# Design review: a minibinder for a Nitratiruptor cupin

The target is a cupin type-2 domain-containing protein from Nitratiruptor, or possibly one domain of it: MNLFEYELPKEDETFTTLYKRGSLEIVRIVSASLKEEKKFCDERDEWVVLLQGEATLRMREEVFCLKAGDTLVIPANTPHTLTSVSKGALWLAVHYDPKKCE

The starting design is an 80-residue minibinder: GSGSGPPFASPERQARALREVAAFLAMIARNLVRSGDMSEEEATELAFDVFDFLAENIFPDLSPEQREEARRLLERALRQ

The two are predicted to dock like this:
Amino acid sequence: MNLFEYELPKEDETFTTLYKRGSLEIVRIVSASLKEEKKFCDERDEWVVLLQGEATLRMREEVFCLKAGDTLVIPANTPHTLTSVSKGALWLAVHYDPKKCE
Amino acid sequence: GSGSGPPFASPERQARALREVAAFLAMIARNLVRSGDMSEEEATELAFDVFDFLAENIFPDLSPEQREEARRLLERALRQ
């Protein structure tokens, strides 16, 4: 699969799972233009890299201005807000679910 | 200015991101072993499989030296 060949979503994001095994998942994310700030909170730990474009994200009381190549670790159950993003921004995320079923 | 192409992350920034994800993968592997989800051998194999996938498909422009440097960091982090 060519990770750099994708359709631009009409709105919000397109998530494409690239790898999944047990508690670990790798996704490609393509962002549309934002019309309003968007809030996220995931039960999983996340490492994310912005591969193309620019974005601004607010987490707790900090603002992160991301440009291509920048990374961020978002701990599980940590609310964060996407406040701006380039149309067609390309992200890669690695999710780890610390919570598991027996 | 002039002549700027579409900005994919520079090779330098890609190399830094690969080293950072190596540290993150090591932490995941330890957590998977500690939680009982995987044996140490399985978690190590998973970490390298994911690392190699990222290095080959997400960061294809890195030199062999840059890739090897990040891989050695992963190896060290997994052992300790």
């Amino acid at each position: 699969m060519n990770l750099f060949e994708y359709e631009l979503p009409k709105e919000d994001e397109t998530f494409t799972t690239l790898y999944k095994r047990g508690s670990l998942e790798i996704v490609r994310i393509v962002s549309a233009s934002l019309k309003e700030e968007k809030k996220f909170c995931d039960e999983r730990d996340e490492w994310v890299v912005l591969l193309q474009g620019e974005a601004t994200l607010r987490m707790r009381e900090e603002v992160f201005c991301l440009k291509a190549g920048d990374t961020l670790v978002i701990p599980a159950n940590t609310p964060h807000t996407l406040t701006s993003v380039s149309k067609g921004a390309l992200w890669l995320a690695v999710h780890y679910d610390p919570k598991k079923c027996e | 200015g002039s002549g700027s192409g579409p900005p994919f992350a520079s090779p330098e920034r890609q190399a830094r991101a690969l080293r950072e994800v190596a540290a993150f993968l090591a932490m995941i592997a330890r957590n998977l072993v500690r939680s009982g989800d995987m044996s140490e051998e399985e978690a190590t194999e998973l970490a390298f499989d994911v690392f190699d996938f990222l290095a080959e498909n997400i960061f294809p422009d890195l030199s062999p030296e840059q890739r090897e440097e990040a891989r050695r960091l992963l190896e060290r982090a997994l052992r300790q």

The site lies mostly on the target's strands. Binder helix 1 crosses target Trp47, Val94 and Tyr96, while helix 2 covers Leu18, Tyr19, Arg21, Leu24 and Ile26. The binder's N-terminal loop runs alongside target Leu51 and Gln52.

All structures here are predicted, and every binding outcome is computed from them rather than measured. Each mutant is built on and compared with the baseline, the best design so far. Changes use binder numbering.

## Asp37Lys

Loop residue Asp37 only grazes target Ser23 and Lys100. Note on Asp37Lys: predicted binding goes down sharply. The mutant cannot be placed reliably on the target. Repulsion from target Lys99 and Lys100 is a plausible cause, but no contacts are available to confirm it.

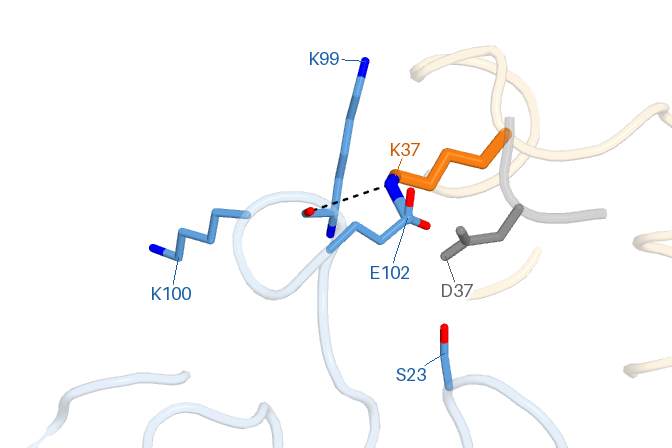
Asp37Lys near target Ser23, Lys99, Lys100 and Glu102, with the old side chain gray, the new one orange and target residues blue. Dashes in these pictures mark polar contacts in a single prediction; only those that persist from model to model count as bonds in the text.

## Glu20Asp + Val50Ala

Glu20, on helix 1, rests against target Thr71 and hydrogen-bonds to it. Val50, on helix 2, touches target Tyr19 and Leu24. The predicted effect is strongly favorable for binding, and the pair enters the baseline.

Asp20 keeps the hydrogen bond, and Ala50 keeps only Leu24. Binder Phe24 now reaches target Val73, binder Glu45 packs against target Arg21, and binder Pro7 forms a backbone hydrogen bond with target Gly53. Shorter side chains may let the helices settle better, though neither change can be credited alone.

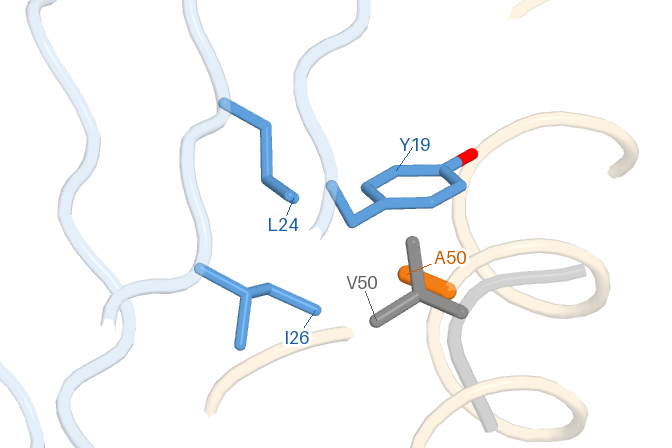
Val50Ala with target Tyr19, Leu24 and Ile26.

## Ala17Lys

Ala17, on helix 1, lies against target Trp47. The Ala17Lys mutant is expected to bind far less avidly than the baseline. No dependable complex emerges, probably because a long, charged side chain cannot fit where a methyl group meets the indole ring.

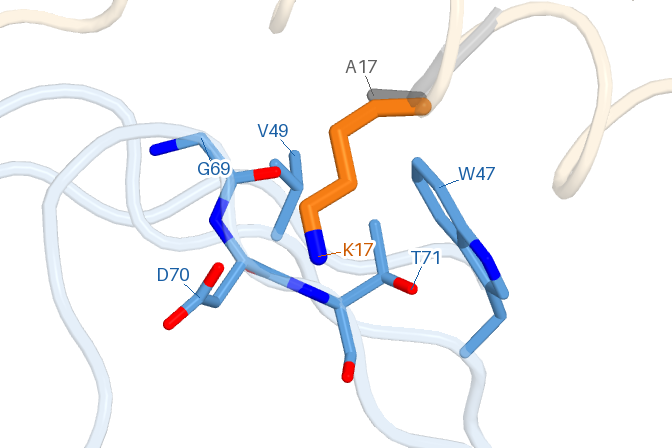
Ala17Lys laid onto the earlier design's pose, with target Trp47, Val49, Gly69, Asp70 and Thr71.

## Ala9Gly

Ala9, in the N-terminal loop, makes a backbone hydrogen bond with target Leu51 and touches Ala68. Note on Ala9Gly: modelled binding falls steeply. Gly9 holds no lasting contact, and binder Pro6 and Pro7 let go of target Gln52 and Gly53. Glycine could form the same backbone bond, so added flexibility likely loosens the loop.

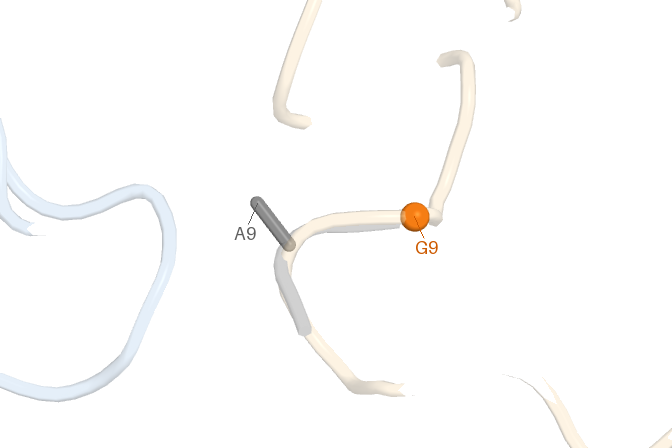
Ala9Gly, with the old binder laid onto the new pose and no target residue close enough to draw.

## Ile28Leu + Asp37Leu

Ile28, on helix 1, contacts target Leu24 and Tyr96, while Asp37 now brushes target Cys101. The computed effect is very unfavorable for binding. The binder's placement becomes uncertain, and the two changes cannot be separated. Both mutants that replace Asp37 fare badly, hinting that it matters despite its minimal contact.

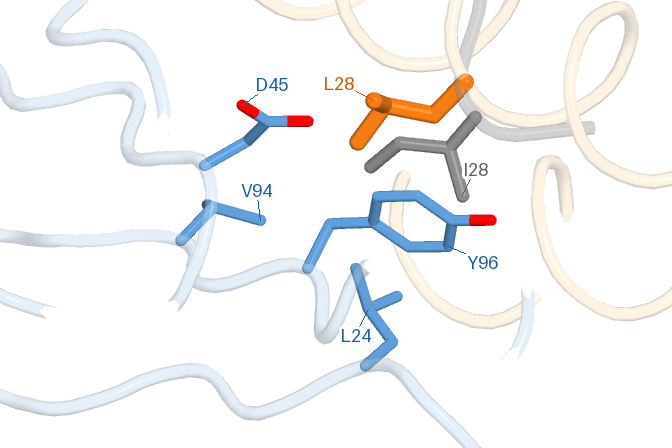
Ile28Leu with target Leu24, Asp45, Val94 and Tyr96.

## Phe53Ile

Phe53, on helix 2, covers target Leu18, Tyr19 and Ile26. The Phe53Ile mutant is predicted to bind much less avidly than the baseline. Ile53 reaches only Tyr19, and binder Asp49 loses its hydrogen bond to that tyrosine. The patch appears to need the breadth of a ring, which a smaller, branched hydrophobe cannot supply.

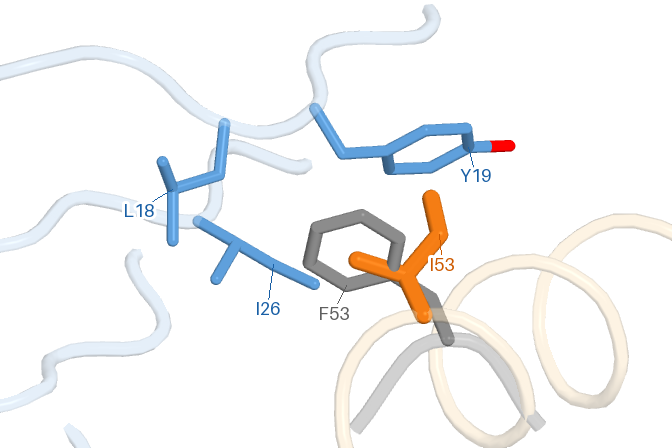
Phe53Ile with target Leu18, Tyr19 and Ile26.

## Ala50Phe

Ala50 touches only target Leu24. Note on Ala50Phe: predicted binding drops a long way. The ring meets target Tyr19, Lys20, Arg21, Leu24, Glu25 and Ile26, but binder Asn31 and Leu54 lose target Tyr96 and Leu92, respectively. Bulk here probably props the helices out of position, so extra local contact comes at the expense of the wider fit.

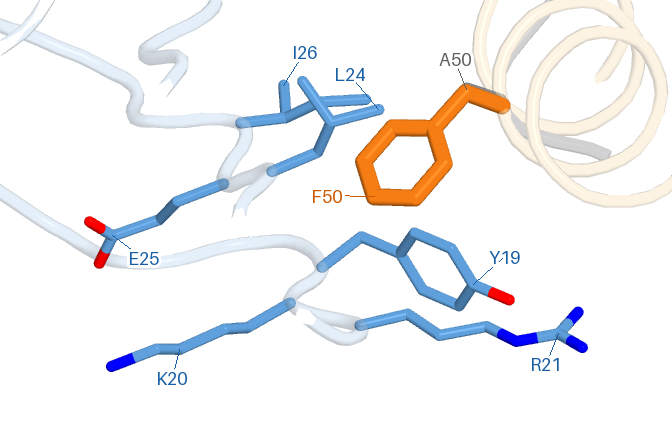
Ala50Phe with target Tyr19, Lys20, Arg21, Leu24, Glu25 and Ile26.

## Ile28Val

Ile28 spans target Leu24 and Tyr96. The modelled effect of Ile28Val is roughly neutral for binding, so Ile28 stays. Val28 keeps Tyr96. Both it and binder Ala50 lose target Leu24, but binder Leu25 picks that residue up, which may compensate.

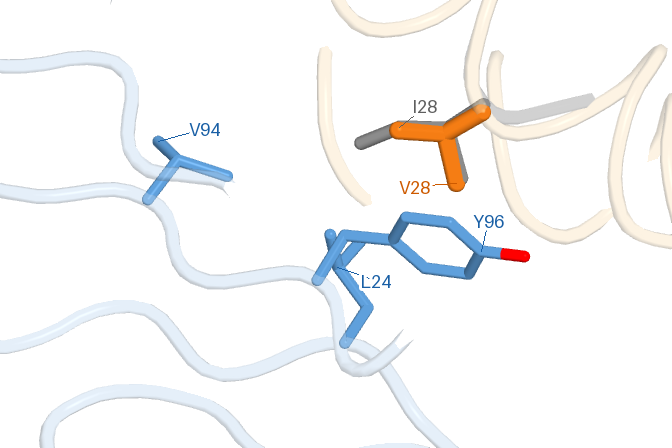
Ile28Val with target Leu24, Val94 and Tyr96.

## Leu46Thr

Leu46, on helix 2, sits against target Arg21 and Leu24. The Leu46Thr mutant is expected to bind far more weakly than the baseline. Thr46 hydrogen-bonds to Arg21 but misses Leu24, and binder Asp49 no longer packs against target Tyr19. An exposed hydrogen bond seems a poor trade for leucine's nonpolar surface.

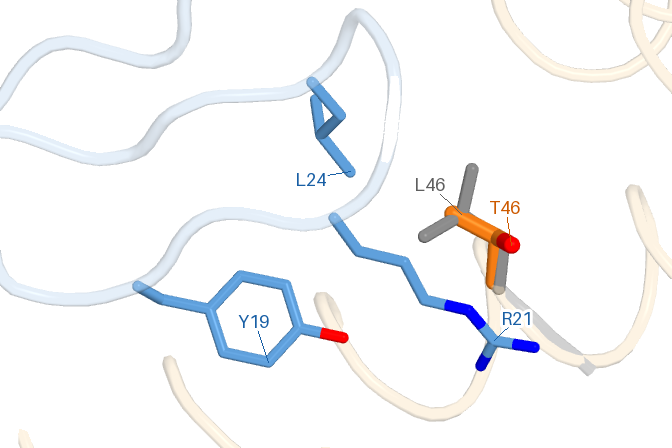
Leu46Thr with target Tyr19, Arg21 and Leu24.

## Glu45Thr

Glu45, on helix 2, packs against target Arg21 and forms a salt bridge with it. Note on Glu45Thr: computed binding goes down. Thr45 makes no persistent contact, and binder Asp49 separates from target Tyr19. Threonine presumably lacks the reach and charge to hold this end of the helix in place.

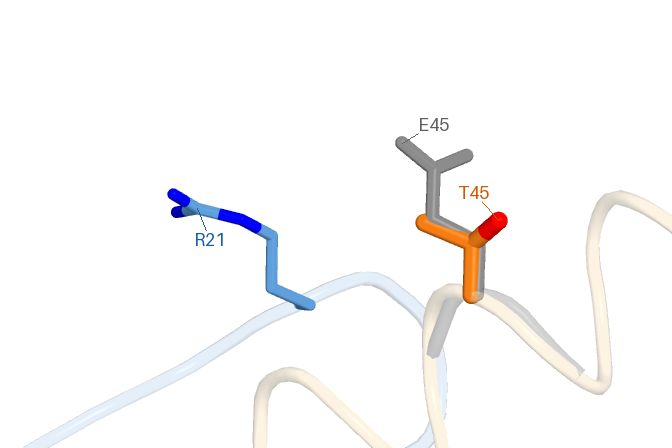
Glu45Thr with target Arg21.

## Asn31Asp

Asn31, on helix 1, leans on target Tyr96. The predicted effect of Asn31Asp is favorable for binding, and the change joins the baseline. Asp31 keeps the packing and adds a hydrogen bond to Tyr96, probably because a carboxylate is a better acceptor for the tyrosine hydroxyl. Binder Asp20 also gains a hydrogen bond to target Trp47, while binder Glu45 and Leu46 give up some packing.

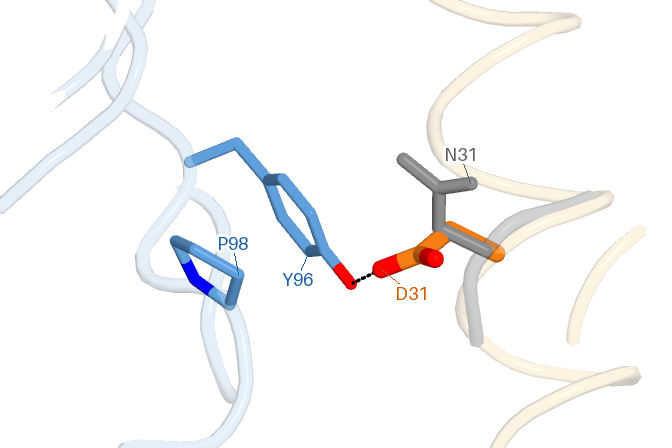
Asn31Asp with target Tyr96 and Pro98.

## Leu46Asp + Ile58Leu

Leu46 now touches only target Arg21, and Ile58, at the far end of helix 2, contacts target Leu3, Leu51 and Leu92. This mutant is predicted to bind much less avidly than the baseline.

Asp46 forms a salt bridge with Arg21, but Leu58 misses Leu51. Binder Phe53 loses target Ile26, and the hydrogen bonds from binder Asp20 and Asp49 disappear. Either change could be responsible, although the result fits the earlier sign that position 46 prefers a nonpolar residue.

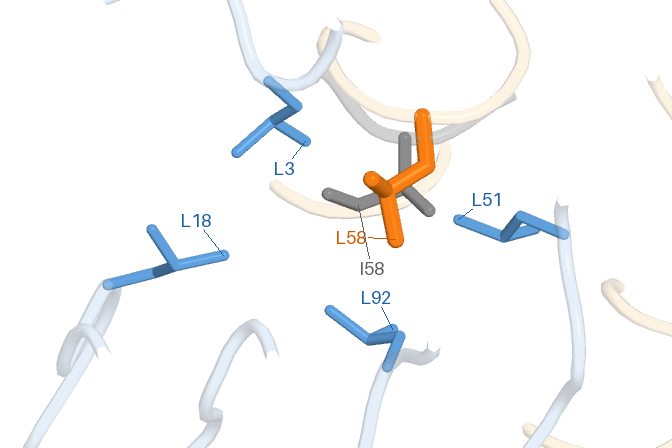
Ile58Leu with target Leu3, Leu18, Leu51 and Leu92.

## Pro7Ile

Pro7, in the N-terminal loop, makes a backbone hydrogen bond with target Gly53. Note on Pro7Ile: predicted binding stays about level, and the baseline keeps proline. Ile7 loses the bond and merely skims target Leu51, Gln52 and Ala68. Binder Arg13 gains a hydrogen bond to the Ala68 backbone, perhaps offsetting the loss.

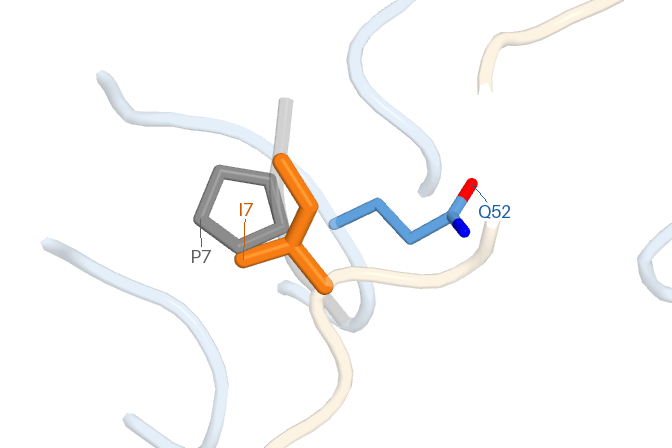
Pro7Ile with target Gln52.

## Ser35Arg

Ser35, on helix 1, has no consistent partner on the target. The computed effect of Ser35Arg is favorable for binding, and the change is carried forward. Arg35 packs against target Pro98 and hydrogen-bonds to Tyr96 and to the backbone of Asp97, Pro98 and Lys100. Its length and guanidinium donors likely let it grip carbonyls in the target's C-terminal loop that serine cannot reach.

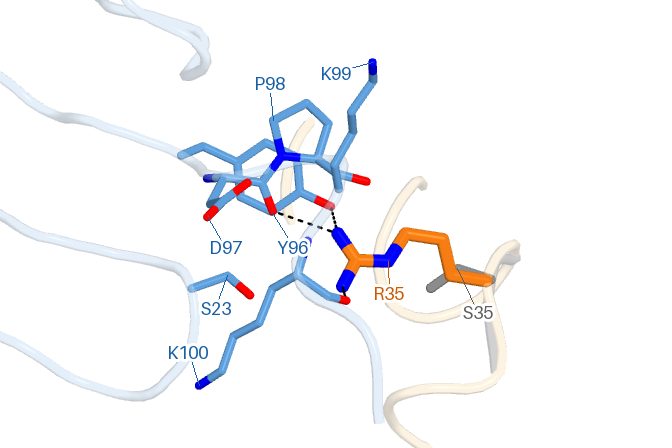
Ser35Arg with target Ser23, Tyr96, Asp97, Pro98, Lys99 and Lys100.

## Gly5Ser

Gly5, near the binder's N-terminus, makes no stable contact with the target. The Gly5Ser mutant is expected to bind about as well as the baseline, which is retained. Ser5 is equally unengaged, suggesting that the position lies outside the interface.

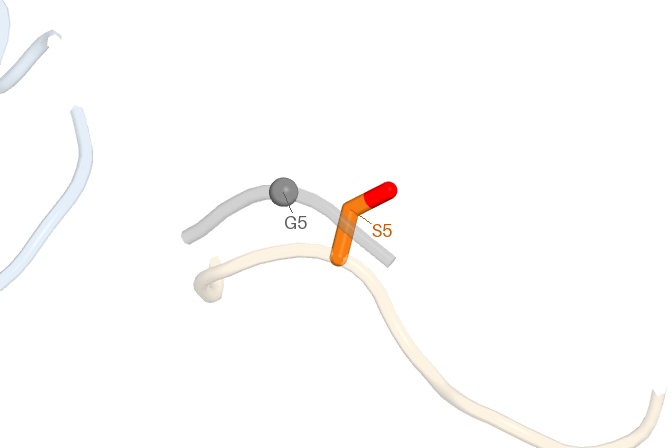
Gly5Ser, with no target residue close enough to draw.

## Val21Ala

Val21, on helix 1, rests on target Trp47. Note on Val21Ala: modelled binding holds roughly steady, and valine stays. Ala21 still touches the ring, so a methyl group appears sufficient. Binder Arg16 gains a salt bridge with target Asp70, while binder Asp20 loses its hydrogen bond to Trp47.

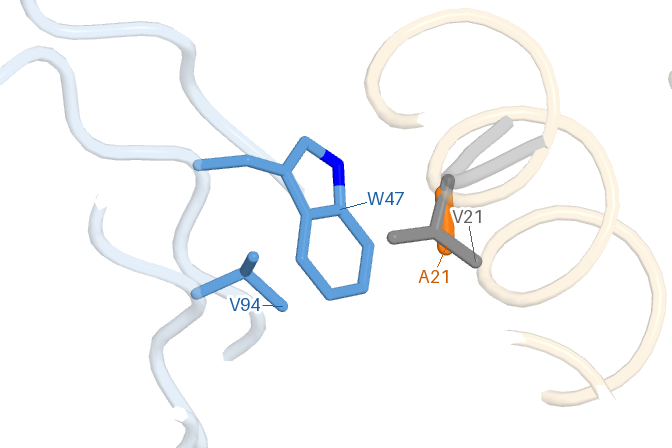
Val21Ala with target Trp47 and Val94.

## The resulting design

The best design carries Glu20Asp + Asn31Asp + Ser35Arg + Val50Ala. Its interface is modelled with confidence, and it is predicted to bind far better than the starting design.

Final sequence: GSGSGPPFASPERQARALRDVAAFLAMIARDLVRRGDMSEEEATELAFDAFDFLAENIFPDLSPEQREEARRLLERALRQ

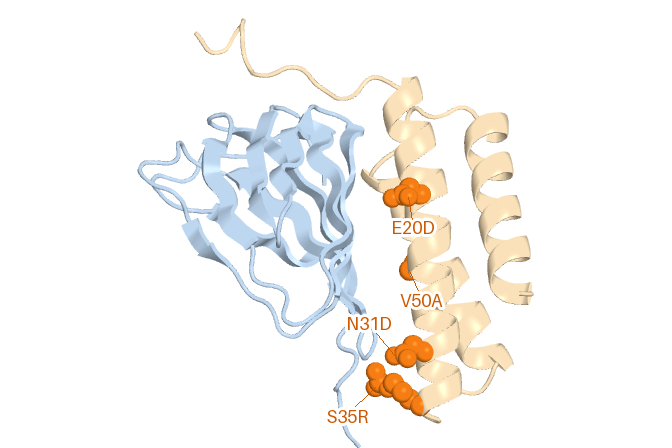
The final complex, with the target pale blue, the binder pale orange and side chains that differ from the start as orange spheres.

## What this target wants

The predictions favor a close nonpolar fit with polar contacts around it. On binder helix 1, that means small residues against target Trp47: alanine at 17 and valine or alanine at 21. Phe24, never varied, also covers that ring, and isoleucine or valine at 28 meets target Tyr96. Asp31 and Arg35 add hydrogen bonds to Tyr96 and the loop beyond it. Asp20 bonds to target Thr71, though its benefit is seen only together with Ala50.

On binder helix 2, the predictions favor a small residue at 50 and an aromatic ring at 53, over target Leu18, Tyr19 and Ile26. Target Arg21 is best met by an acid at 45 and leucine at 46. Binder Leu54 and Ile58 continue the nonpolar contact to target Leu92.

Binder positions 5 and 7 tolerate the changes tried. The models argue against bulk at 17 or 50, glycine at 9, a polar residue at 46, and removing the acid at 45 or, less clearly explained, at 37.